# Tuning an antibody against a bacterial integron cassette protein

The starting design is an antibody Fv, a paired VH and VL domain, set against an integron gene cassette protein from bacteria. Structures and changes in binding are all computed by a model, not measured in the lab.

Target: MSEYKFTQYFENDVLLKRPYLKKEWCIRVIQNPLKCEPQENNRFRFWGIIPEFDNKILRVITLENKTTIHNAFPDRRFKL

Starting design: VH: EVQLVESGGGLVQPGGSLRLSCAASGFTLSKYFIHWVRQAPGKGLEWVARINTGFGITNYADSVKGRFTISADTSKNTAYLQMNSLRAEDTAVYYCARAISESLPGILGYWGQGTLVTVSS VL: DIQMTQSPSSLSASVGDRVTITCRASQDIRELLAWYQQKPGKAPKLLIYSADTLESGVPSRFSGSGSGTDFTLTISSLQPEDFATYYCQQAVFPPATFGQGTKVEIK

Here is the predicted structure of the unmutated complex.
């Protein structure tokens, strides 16, 4: 049973705009973040390194429940 | 003042069980990652497990998966490590540690003084 | 898992000496490295995080440097209270992994 979901925005806009993204990367980042914090509109953001994507930092944004993924993108300006 | 106090260590036979407690004060436990790190006599540090109840995250070292369970009781501001099927190689001082901030899970800013677990016949 | 290898495993030094300890990661961890000090019978204490950021209350004789795979902890003028074991730790991926430690002893 999968405990993770993706919004229609993620499925219909994010993945189309960024076809290189993999859903498994987003789940991995949420489960093993190197940084995480709340953001506006009752959302949460998580950062993680994706070794198989040239060690890029991926930012993943979830809804309030922290398990419904809304957005994800490489974060080139990430700092601790 | 941030404080972490471990308890529940002791002598136990192989195959036995113990539950360690980590009583936290000076901060809200559910806002931070809490880790267990152990150190066998004369050896280095070995990470065991972590929990953040606010984010719903738990992770375990492979050496303890299936035998150890990390948990927390937010009403008591206390984390626990339930250790089952104990082996001689689990003998160590067990430390609990808190992440340095709410947002940085992996940097261990605050440590308790540890509790000794000895697994011996 | 990311292996962390420290060098040397131990060293002897005199008060006032400059001491350098190195840590090598088995893969690129950017700057996501911490250093800890541990005295006998005591819990570890965080000294440095993000490779070069000194934790509050840590004396300025301690400094860290490096990125990627190679990192260094330096004590510019060793004091009597600095005789301890030092550990590096990567903060990128669970399981959190520590170096094997470097014991700094009085000569």
């Amino acid at each position: 049973m999968s405990e993770y979901k993706f919004t229609q925005y993620f499925e219909n806009d994010v993945l189309l705009k960024r076809p290189y993204l993999k859903k498994e990367w987003c789940i991995r980042v949420i489960q093993n973040p190197l940084k995480c914090e709340p953001q506006e509109n009752n959302r949460f953001r998580f950062w993680g390194i994706i070794p198989e994507f040239d060690n890029k930092i991926l930012r993943v944004i979830t809804l309030e429940n922290k398990t419904t993924i809304h957005n994800a993108f490489p974060d080139r300006r990430f700092k601790l | 003042e941030v404080q972490l106090v471990e308890s529940g260590g002791g002598l136990v036979q192989p195959g036995g069980s113990l539950r360690l407690s980590c009583a936290a004060s000076g901060f809200t436990l559910s806002k931070y990652f809490i880790h267990w790190v152990r150190q066998a006599p004369g050896k280095g540090l070995e990470w065991v497990a972590r929990i953040n109840t606010g984010f719903g995250i738990t992770n375990y070292a492979d050496s303890v998966k299936g035998r150890f369970t990390i948990s927390a009781d937010t009403s008591k501001n206390t984390a626990y490590l339930q250790m089952n099927s104990l082996r001689a190689e689990d003998t160590a001082v067990y430390y609990c540690a808190r992440a340095i901030s709410e947002s940085l899970p992996g940097i261990l800013g605050y440590w308790g003084q540890g509790t000794l677990v000895t697994v011996s016949s | 898992d990311i292996q962390m290898t420290q060098s040397p495993s131990s060293l002897s030094a005199s008060v006032g000496d400059r001491v350098t300890i190195t840590c090598r990661a088995s893969q690129d961890i950017r700057e996501l490295l911490a250093w800890y000090q541990q005295k006998p019978g005591k819990a570890p204490k965080l000294l440095i995080y993000s490779a070069d950021t000194l934790e509050s209350g840590v004396p300025s004789r301690f400094s860290g440097s490096g990125s990627g795979t190679d990192f260094t902890l330096t004590i510019s003028s060793l004091q009597p209270e600095d005789f301890a074991t030092y550990y590096c730790q990567q903060a990128v991926f669970p399981p959190a992994t520590f170096g094997q430690g470097t014991k700094v002893e009085i000569k």

Numbering runs sequentially along each chain. The Fv sits across the target's Asn32 to Cys36 stretch. VH CDR-H3 follows that segment, with Ser103 pairing backbone to backbone with target Cys36. On one side, VH Phe55 nestles against target Cys36, Phe44, Phe46 and Lys66. On the other, the VL loops cover target Ile49, Pro51, Ile57 and Leu80.

Each candidate is built on the incumbent, the best design so far, and compared with it.

## 1. VH Phe33→Trp + VL Pro94→Thr

VH Phe33 rests on target Cys36, and VL Pro94 on target Asn32. With both replaced, the model finds binding less likely.

The tryptophan reaches target Pro33 as well as Cys36, and the threonine hydrogen-bonds to Asn32, but VH Ile57 loses Pro33. Giving up proline's rigidity may cost CDR-L3 more than a hydrogen bond repays, though the two effects cannot be separated.

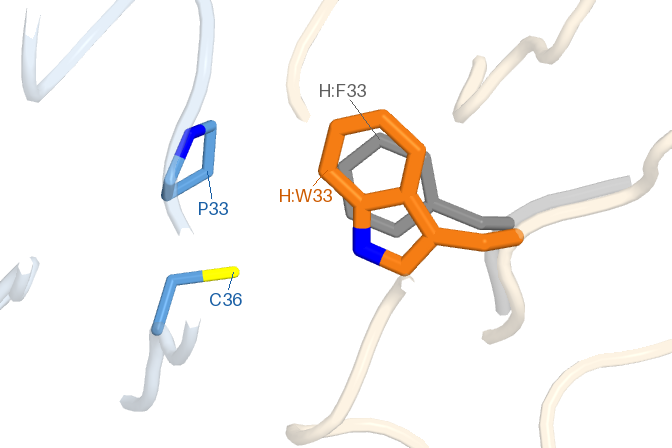
VH Phe33→Trp beside target Pro33 and Cys36, with the old side chain gray, the new one orange and the target's residues blue. Throughout, dashed lines are the polar contacts of just the one model drawn; only those that persist from model to model count as bonds in the text.

## 2. VL Arg30→Phe

VL Arg30 lies against target Ile49 and Ile57. The phenylalanine version is far less likely to bind, by the model.

The ring touches the same isoleucines, while VH Leu104 loses target Lys35 and VH Ile57 gains Gln31. Arginine offers a flexible, greasy stem with a charged tip, which may suit this spot better than a rigid ring.

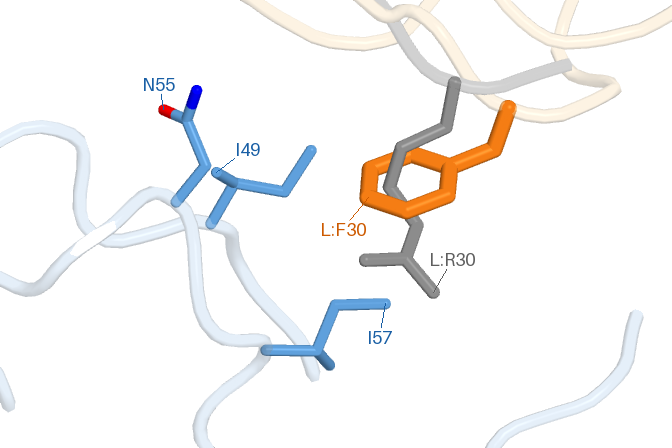
VL Arg30→Phe with target Ile49, Asn55 and Ile57.

## 3. VH Arg50→Trp + VL Arg30→Phe + VL Ala91→Val

VH Arg50 grazes target Gln31, Asn32 and Pro33, VL Arg30 covers the two isoleucines, and VL Ala91 skims target Leu34. The predicted chance of binding falls sharply.

VH Trp50 and Phe33 now contact target Pro33, while VH Ile57 loses it and VH Pro105 loses Leu34. VL Phe30 keeps the isoleucines, and Val91 stays marginal. Phe30 was costly alone, so the other substitutions are hard to judge.

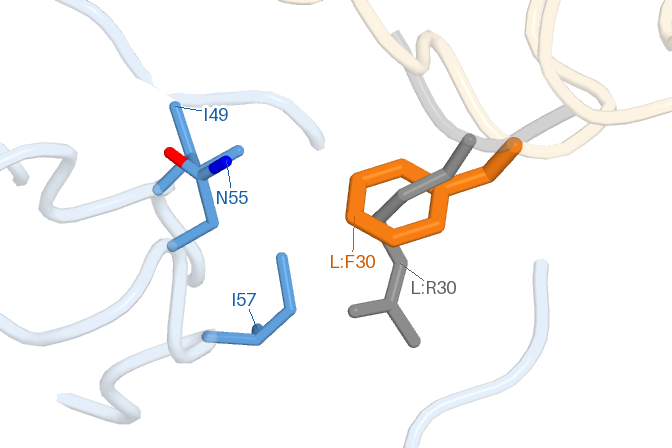
VL Arg30→Phe among target Ile49, Asn55 and Ile57.

## 4. VH Thr58→Ile + VL Phe93→Leu

VH Thr58 has no consistent contact with the target, while VL Phe93 leans on target Ile49 and Pro51. The model rates this candidate more likely to bind, and it becomes the incumbent.

Leu93 keeps only Pro51, and Ile58 remains out of contact. A smaller side chain may let CDR-L3 settle, or isoleucine may steady the VH strand, but the contacts do not explain the gain.

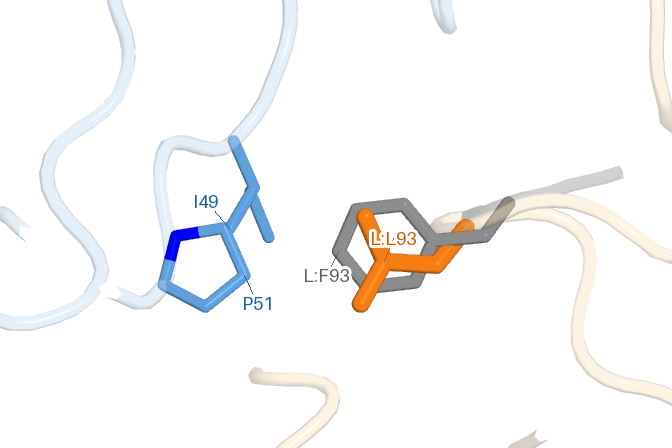
VL Phe93→Leu with target Ile49 and Pro51.

## 5. VL Arg30→Phe

In the new incumbent, VL Arg30 still lies on target Ile49 and Ile57. Replacing it makes binding much less likely in the model.

Phenylalanine preserves both contacts, but VL Asp28 loses a backbone hydrogen bond to target Asn55, and VL Leu93 leaves Pro51. The same result in two backgrounds suggests that arginine supplies more than hydrophobic surface.

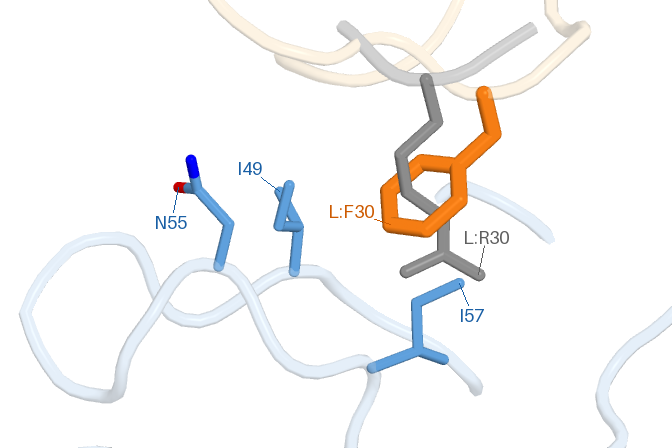
VL Arg30→Phe near target Ile49, Asn55 and Ile57.

## 6. VH Ser103→Asp + VL Asp28→Asn

VH Ser103 and VL Asp28 make backbone hydrogen bonds to target Cys36 and Asn55, respectively. By the model, this pair is less likely to bind.

Asp103 keeps the backbone pairing and forms a salt bridge with target Lys35, but it also sits near the negative Glu37. Asn28 loses the Asn55 bond and only brushes Ile49. Either the repulsion or the lost bond could outweigh the salt bridge.

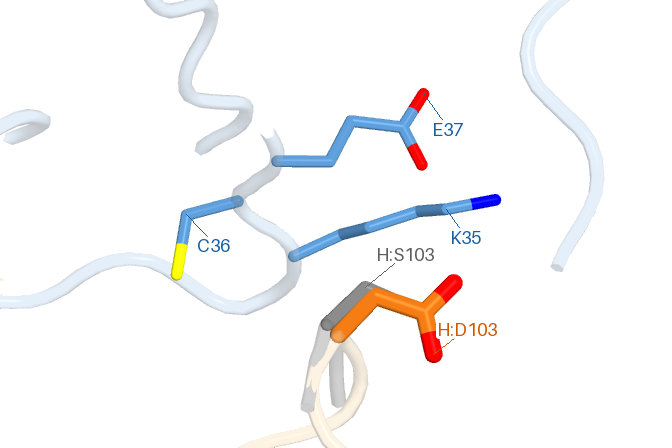
VH Ser103→Asp with target Lys35, Cys36 and Glu37.

## 7. VH Asn59→Leu + VH Pro105→Leu

VH Asn59 hydrogen-bonds to target Asn32 and the Gln31 backbone, and VH Pro105 sits on target Pro33 and Leu34. Binding becomes far less likely, according to the model.

Leu105 retains those contacts and adds a backbone bond to Leu34, using the amide hydrogen that proline lacks. Leu59, whose side chain cannot hydrogen-bond, hardly reaches Asn32. That polar loss is a plausible cause, although bulk at 105 may contribute.

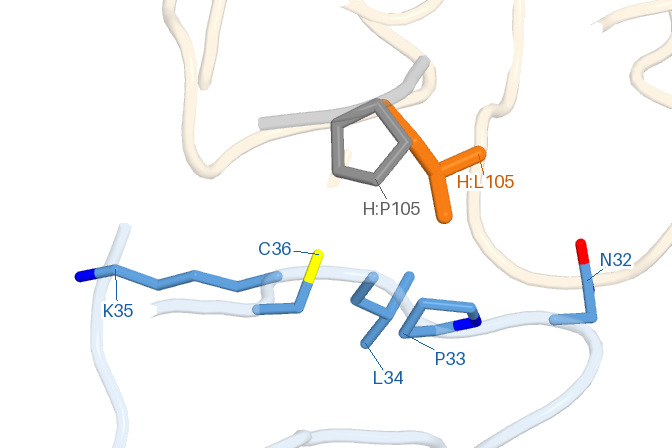
VH Pro105→Leu along target Asn32 to Cys36.

## 8. VL Ser50→Ile + VL Leu93→Met

VL Ser50 just brushes target Leu80, and VL Leu93 contacts target Pro51. The model gives this candidate poorer prospects of binding.

VL Ile50 and Glu31 both engage Leu80, but Met93 finds no stable partner. VH Phe33 also loses target Cys36, and VL Asp28 its Asn55 bond. Extra packing at one edge apparently fails to cover losses elsewhere.

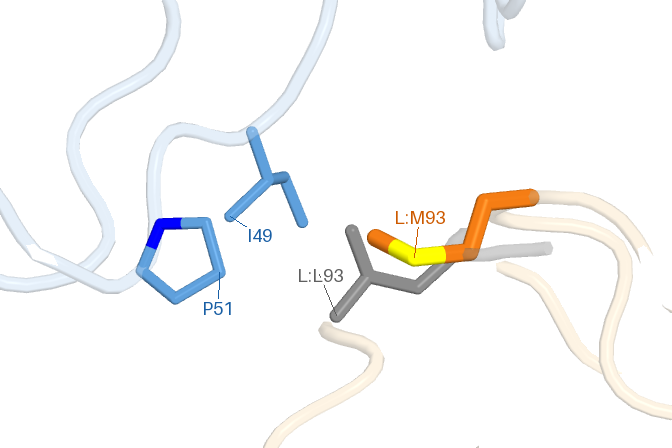
VL Leu93→Met with target Ile49 and Pro51.

## 9. VH Phe33→Leu + VH Phe55→Tyr

Both VH phenylalanines touch target Cys36, and Phe55 also meets Glu37, Phe44, Phe46 and Lys66. This candidate is much less likely to bind, by the model.

The prediction cannot place it reliably, so there are no new contacts to interpret. Leucine may be too small, or tyrosine's hydroxyl unwelcome in a largely hydrophobic patch.

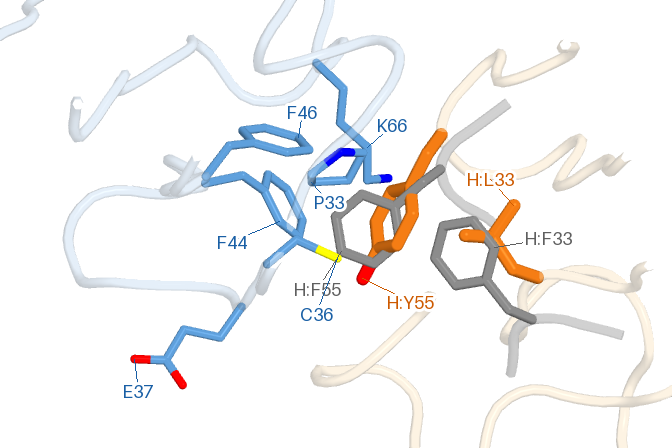
VH Phe55→Tyr and Phe33→Leu with target Pro33, Cys36, Glu37, Phe44, Phe46 and Lys66.

## 10. VH Ser103→Ala + VH Pro105→Phe + VL Leu32→Phe

VH Ser103 pairs with target Cys36, VH Pro105 covers Pro33 and Leu34, and VL Leu32 touches Leu80. The modelled likelihood of binding drops steeply.

Phe105 spreads from target Pro33 to Cys36 and bonds to the Leu34 backbone, while VL Phe32 adds Ile57 and Phe78. However, Ala103 trades the backbone pairing for contact with Lys35, VH Phe33 loses Cys36, and VL Arg30 loses Ile57. The new rings may be crowding out established contacts.

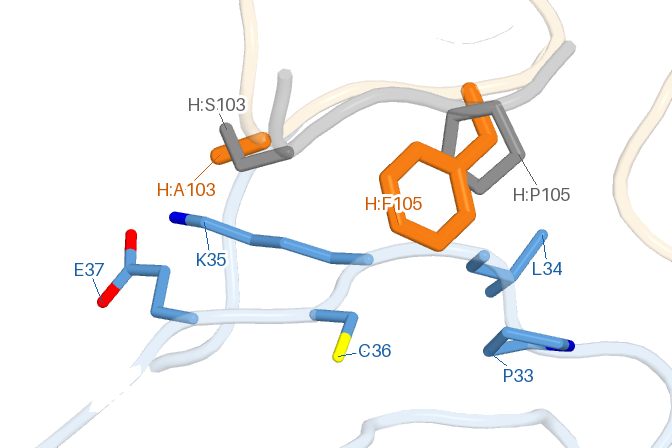
VH Pro105→Phe and Ser103→Ala along target Pro33 to Cys36.

## 11. VH Asn59→Leu + VH Ser103→Asn + VL Pro94→Met

VH Asn59 bonds to target Gln31 and Asn32, VH Ser103 to Cys36, and VL Pro94 rests on Asn32. The model judges the combination far less likely to bind.

Asn103 keeps the backbone pairing and adds a hydrogen bond to target Glu37, and Met94 still touches Asn32. Leu59 again forfeits its hydrogen bonds, although VH Arg50 picks up the Gln31 backbone. Suspicion falls on Leu59, without proof.

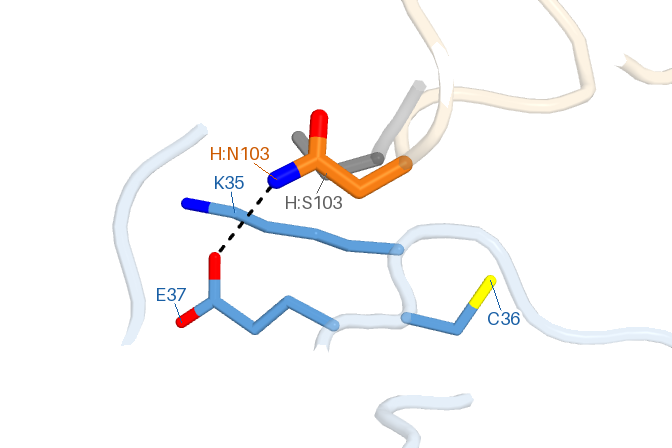
VH Ser103→Asn with target Lys35, Cys36 and Glu37.

## 12. VH Phe33→Met + VL Leu32→Val

VH Phe33 contacts target Cys36, and VL Leu32 contacts target Leu80. With both trimmed, predicted binding is much less likely.

Val32 holds on to Leu80, but Met33 makes no lasting contact. VH Phe55 also loses target Phe44, and hydrogen bonds to Lys66 and Gln31 disappear. A ring at VH 33 may help brace the neighboring CDR-H2.

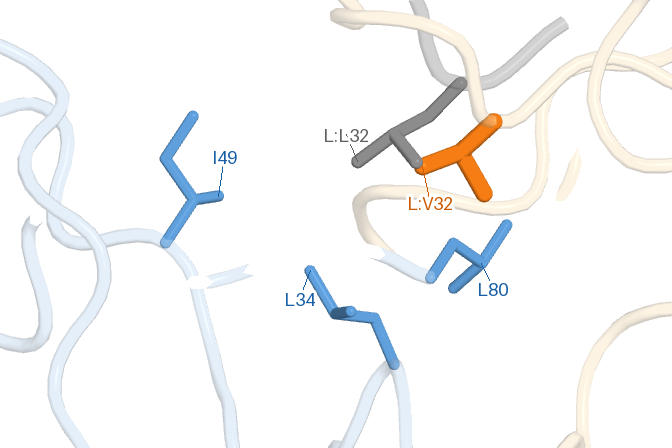
VL Leu32→Val with target Leu34, Ile49 and Leu80.

## 13. VH Ser103→Glu

This substitution changes only the serine that pairs with target Cys36. By the model, the candidate is far less likely to bind.

Glu103 keeps the pairing and lies against target Lys35 without forming a salt bridge. VH Phe33 loses Cys36, and VL Leu93 loses Pro51. As with aspartate, a negative charge seems ill suited to a position near target Glu37, and the extra length may also hurt.

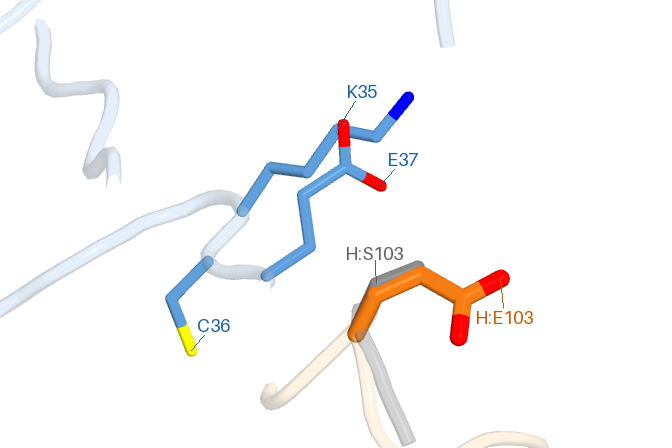
VH Ser103→Glu with target Lys35, Cys36 and Glu37.

## 14. VL Val92→Ala

VL Val92 presses against target Ile49. The alanine version is more likely to bind, by the model, and takes over as incumbent.

Ala92 only skims Ile49 and Leu34, so added contact is not the explanation. Removing a branched side chain may give CDR-L3 room to sit more comfortably.

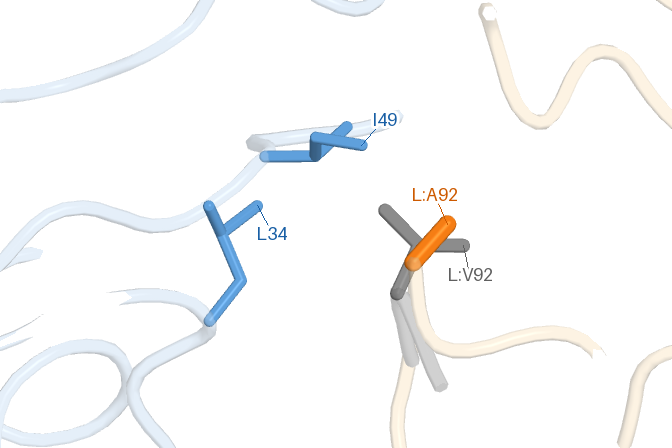
VL Val92→Ala with target Leu34 and Ile49.

## 15. VH Phe33→Leu

VH Phe33, still resting on target Cys36, is now changed alone. The model makes binding far less likely.

Leu33 has no dependable contact, and new packing of VH Ser103 on target Lys35 and VL Leu32 on Leu34 does not compensate. Together with the methionine result, this suggests that the position needs an aromatic ring's breadth. Leucine alone might therefore explain candidate 9.

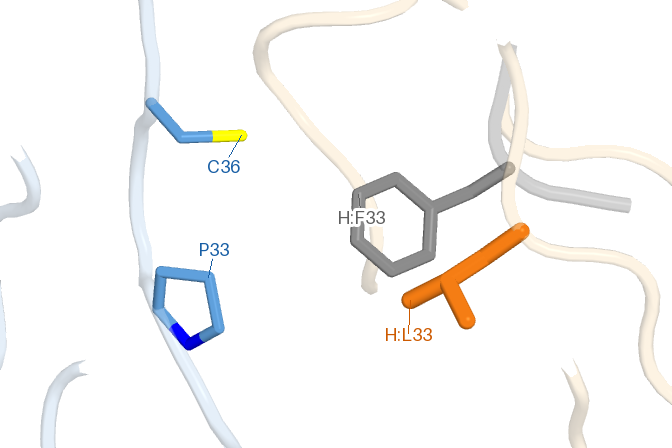
VH Phe33→Leu with target Pro33 and Cys36.

## 16. VH Phe33→Trp + VH Thr53→Pro + VH Pro105→Ser

VH Phe33 touches target Cys36, VH Thr53 has no regular partner, and VH Pro105 lies on target Pro33 and Leu34. The model finds this candidate more likely to bind, making it the incumbent.

Trp33 spans target Pro33 and Cys36. Ser105 hydrogen-bonds to the backbone of Pro33 and Leu34 and pairs its own backbone with Leu34. VH Arg50 also bonds to Pro33, while VH Gly54 loses its bond to Lys66, and Pro53 stays out of contact.

Leucine and phenylalanine at 105 made the same backbone pairing, so serine's small size and hydroxyl may be the difference. Trp33 also appeared in the less favored candidate 1, and no single substitution can claim the gain.

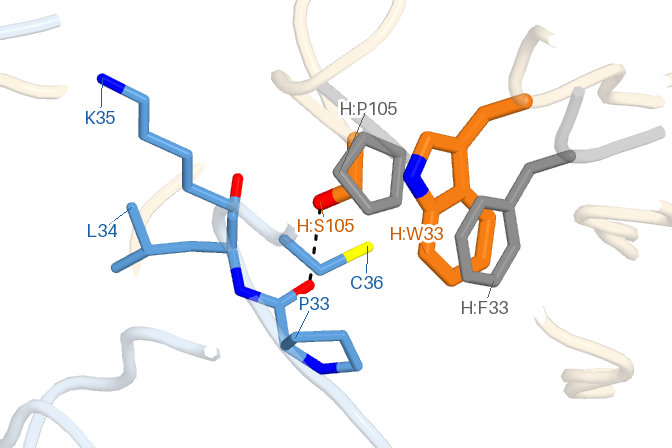
VH Pro105→Ser and Phe33→Trp along target Pro33 to Cys36.

## What this target wants

Candidate 16 is the best overall, with a confidently predicted interface, and the model rates it far more likely to bind than the start. It carries VH Trp33, Pro53, Ile58 and Ser105, plus VL Ala92 and Leu93.

Final design: VH: EVQLVESGGGLVQPGGSLRLSCAASGFTLSKYWIHWVRQAPGKGLEWVARINPGFGIINYADSVKGRFTISADTSKNTAYLQMNSLRAEDTAVYYCARAISESLSGILGYWGQGTLVTVSS VL: DIQMTQSPSSLSASVGDRVTITCRASQDIRELLAWYQQKPGKAPKLLIYSADTLESGVPSRFSGSGSGTDFTLTISSLQPEDFATYYCQQAALPPATFGQGTKVEIK

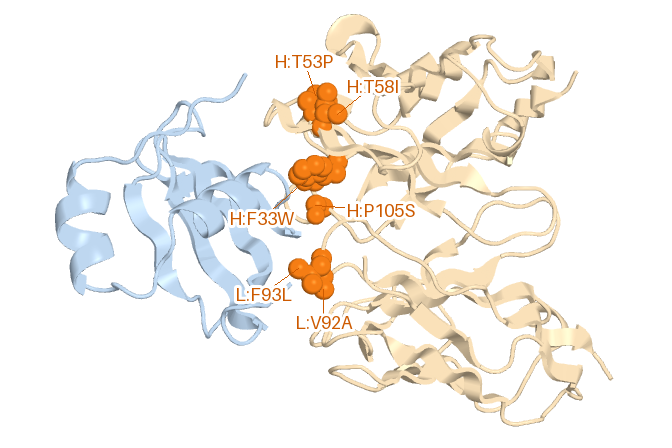
The final complex, with the target pale blue, the binder pale orange and the side chains that differ from the start as orange spheres.

The predictions favor hydrogen bonding along the target's Gln31 to Cys36 backbone, through small serines at VH 103 and 105 and the polar VH Arg50 and Asn59. They favor an aromatic ring at VH 33, over target Pro33 and Cys36. The best design also keeps VH Phe55 against target Phe44 and Phe46, though that position was never changed alone.

On the VL side, the model prefers Arg30 across target Ile49 and Ile57, a small alanine at 92, and leucines at 32 and 93, facing target Leu80 and Pro51.

The clearest things to avoid are phenylalanine at VL 30, leucine at VH 33 and glutamate at VH 103, each costly alone in the model. Leucine at VH 59 and bulky residues at VH 105 are also suspect, though seen only in combinations.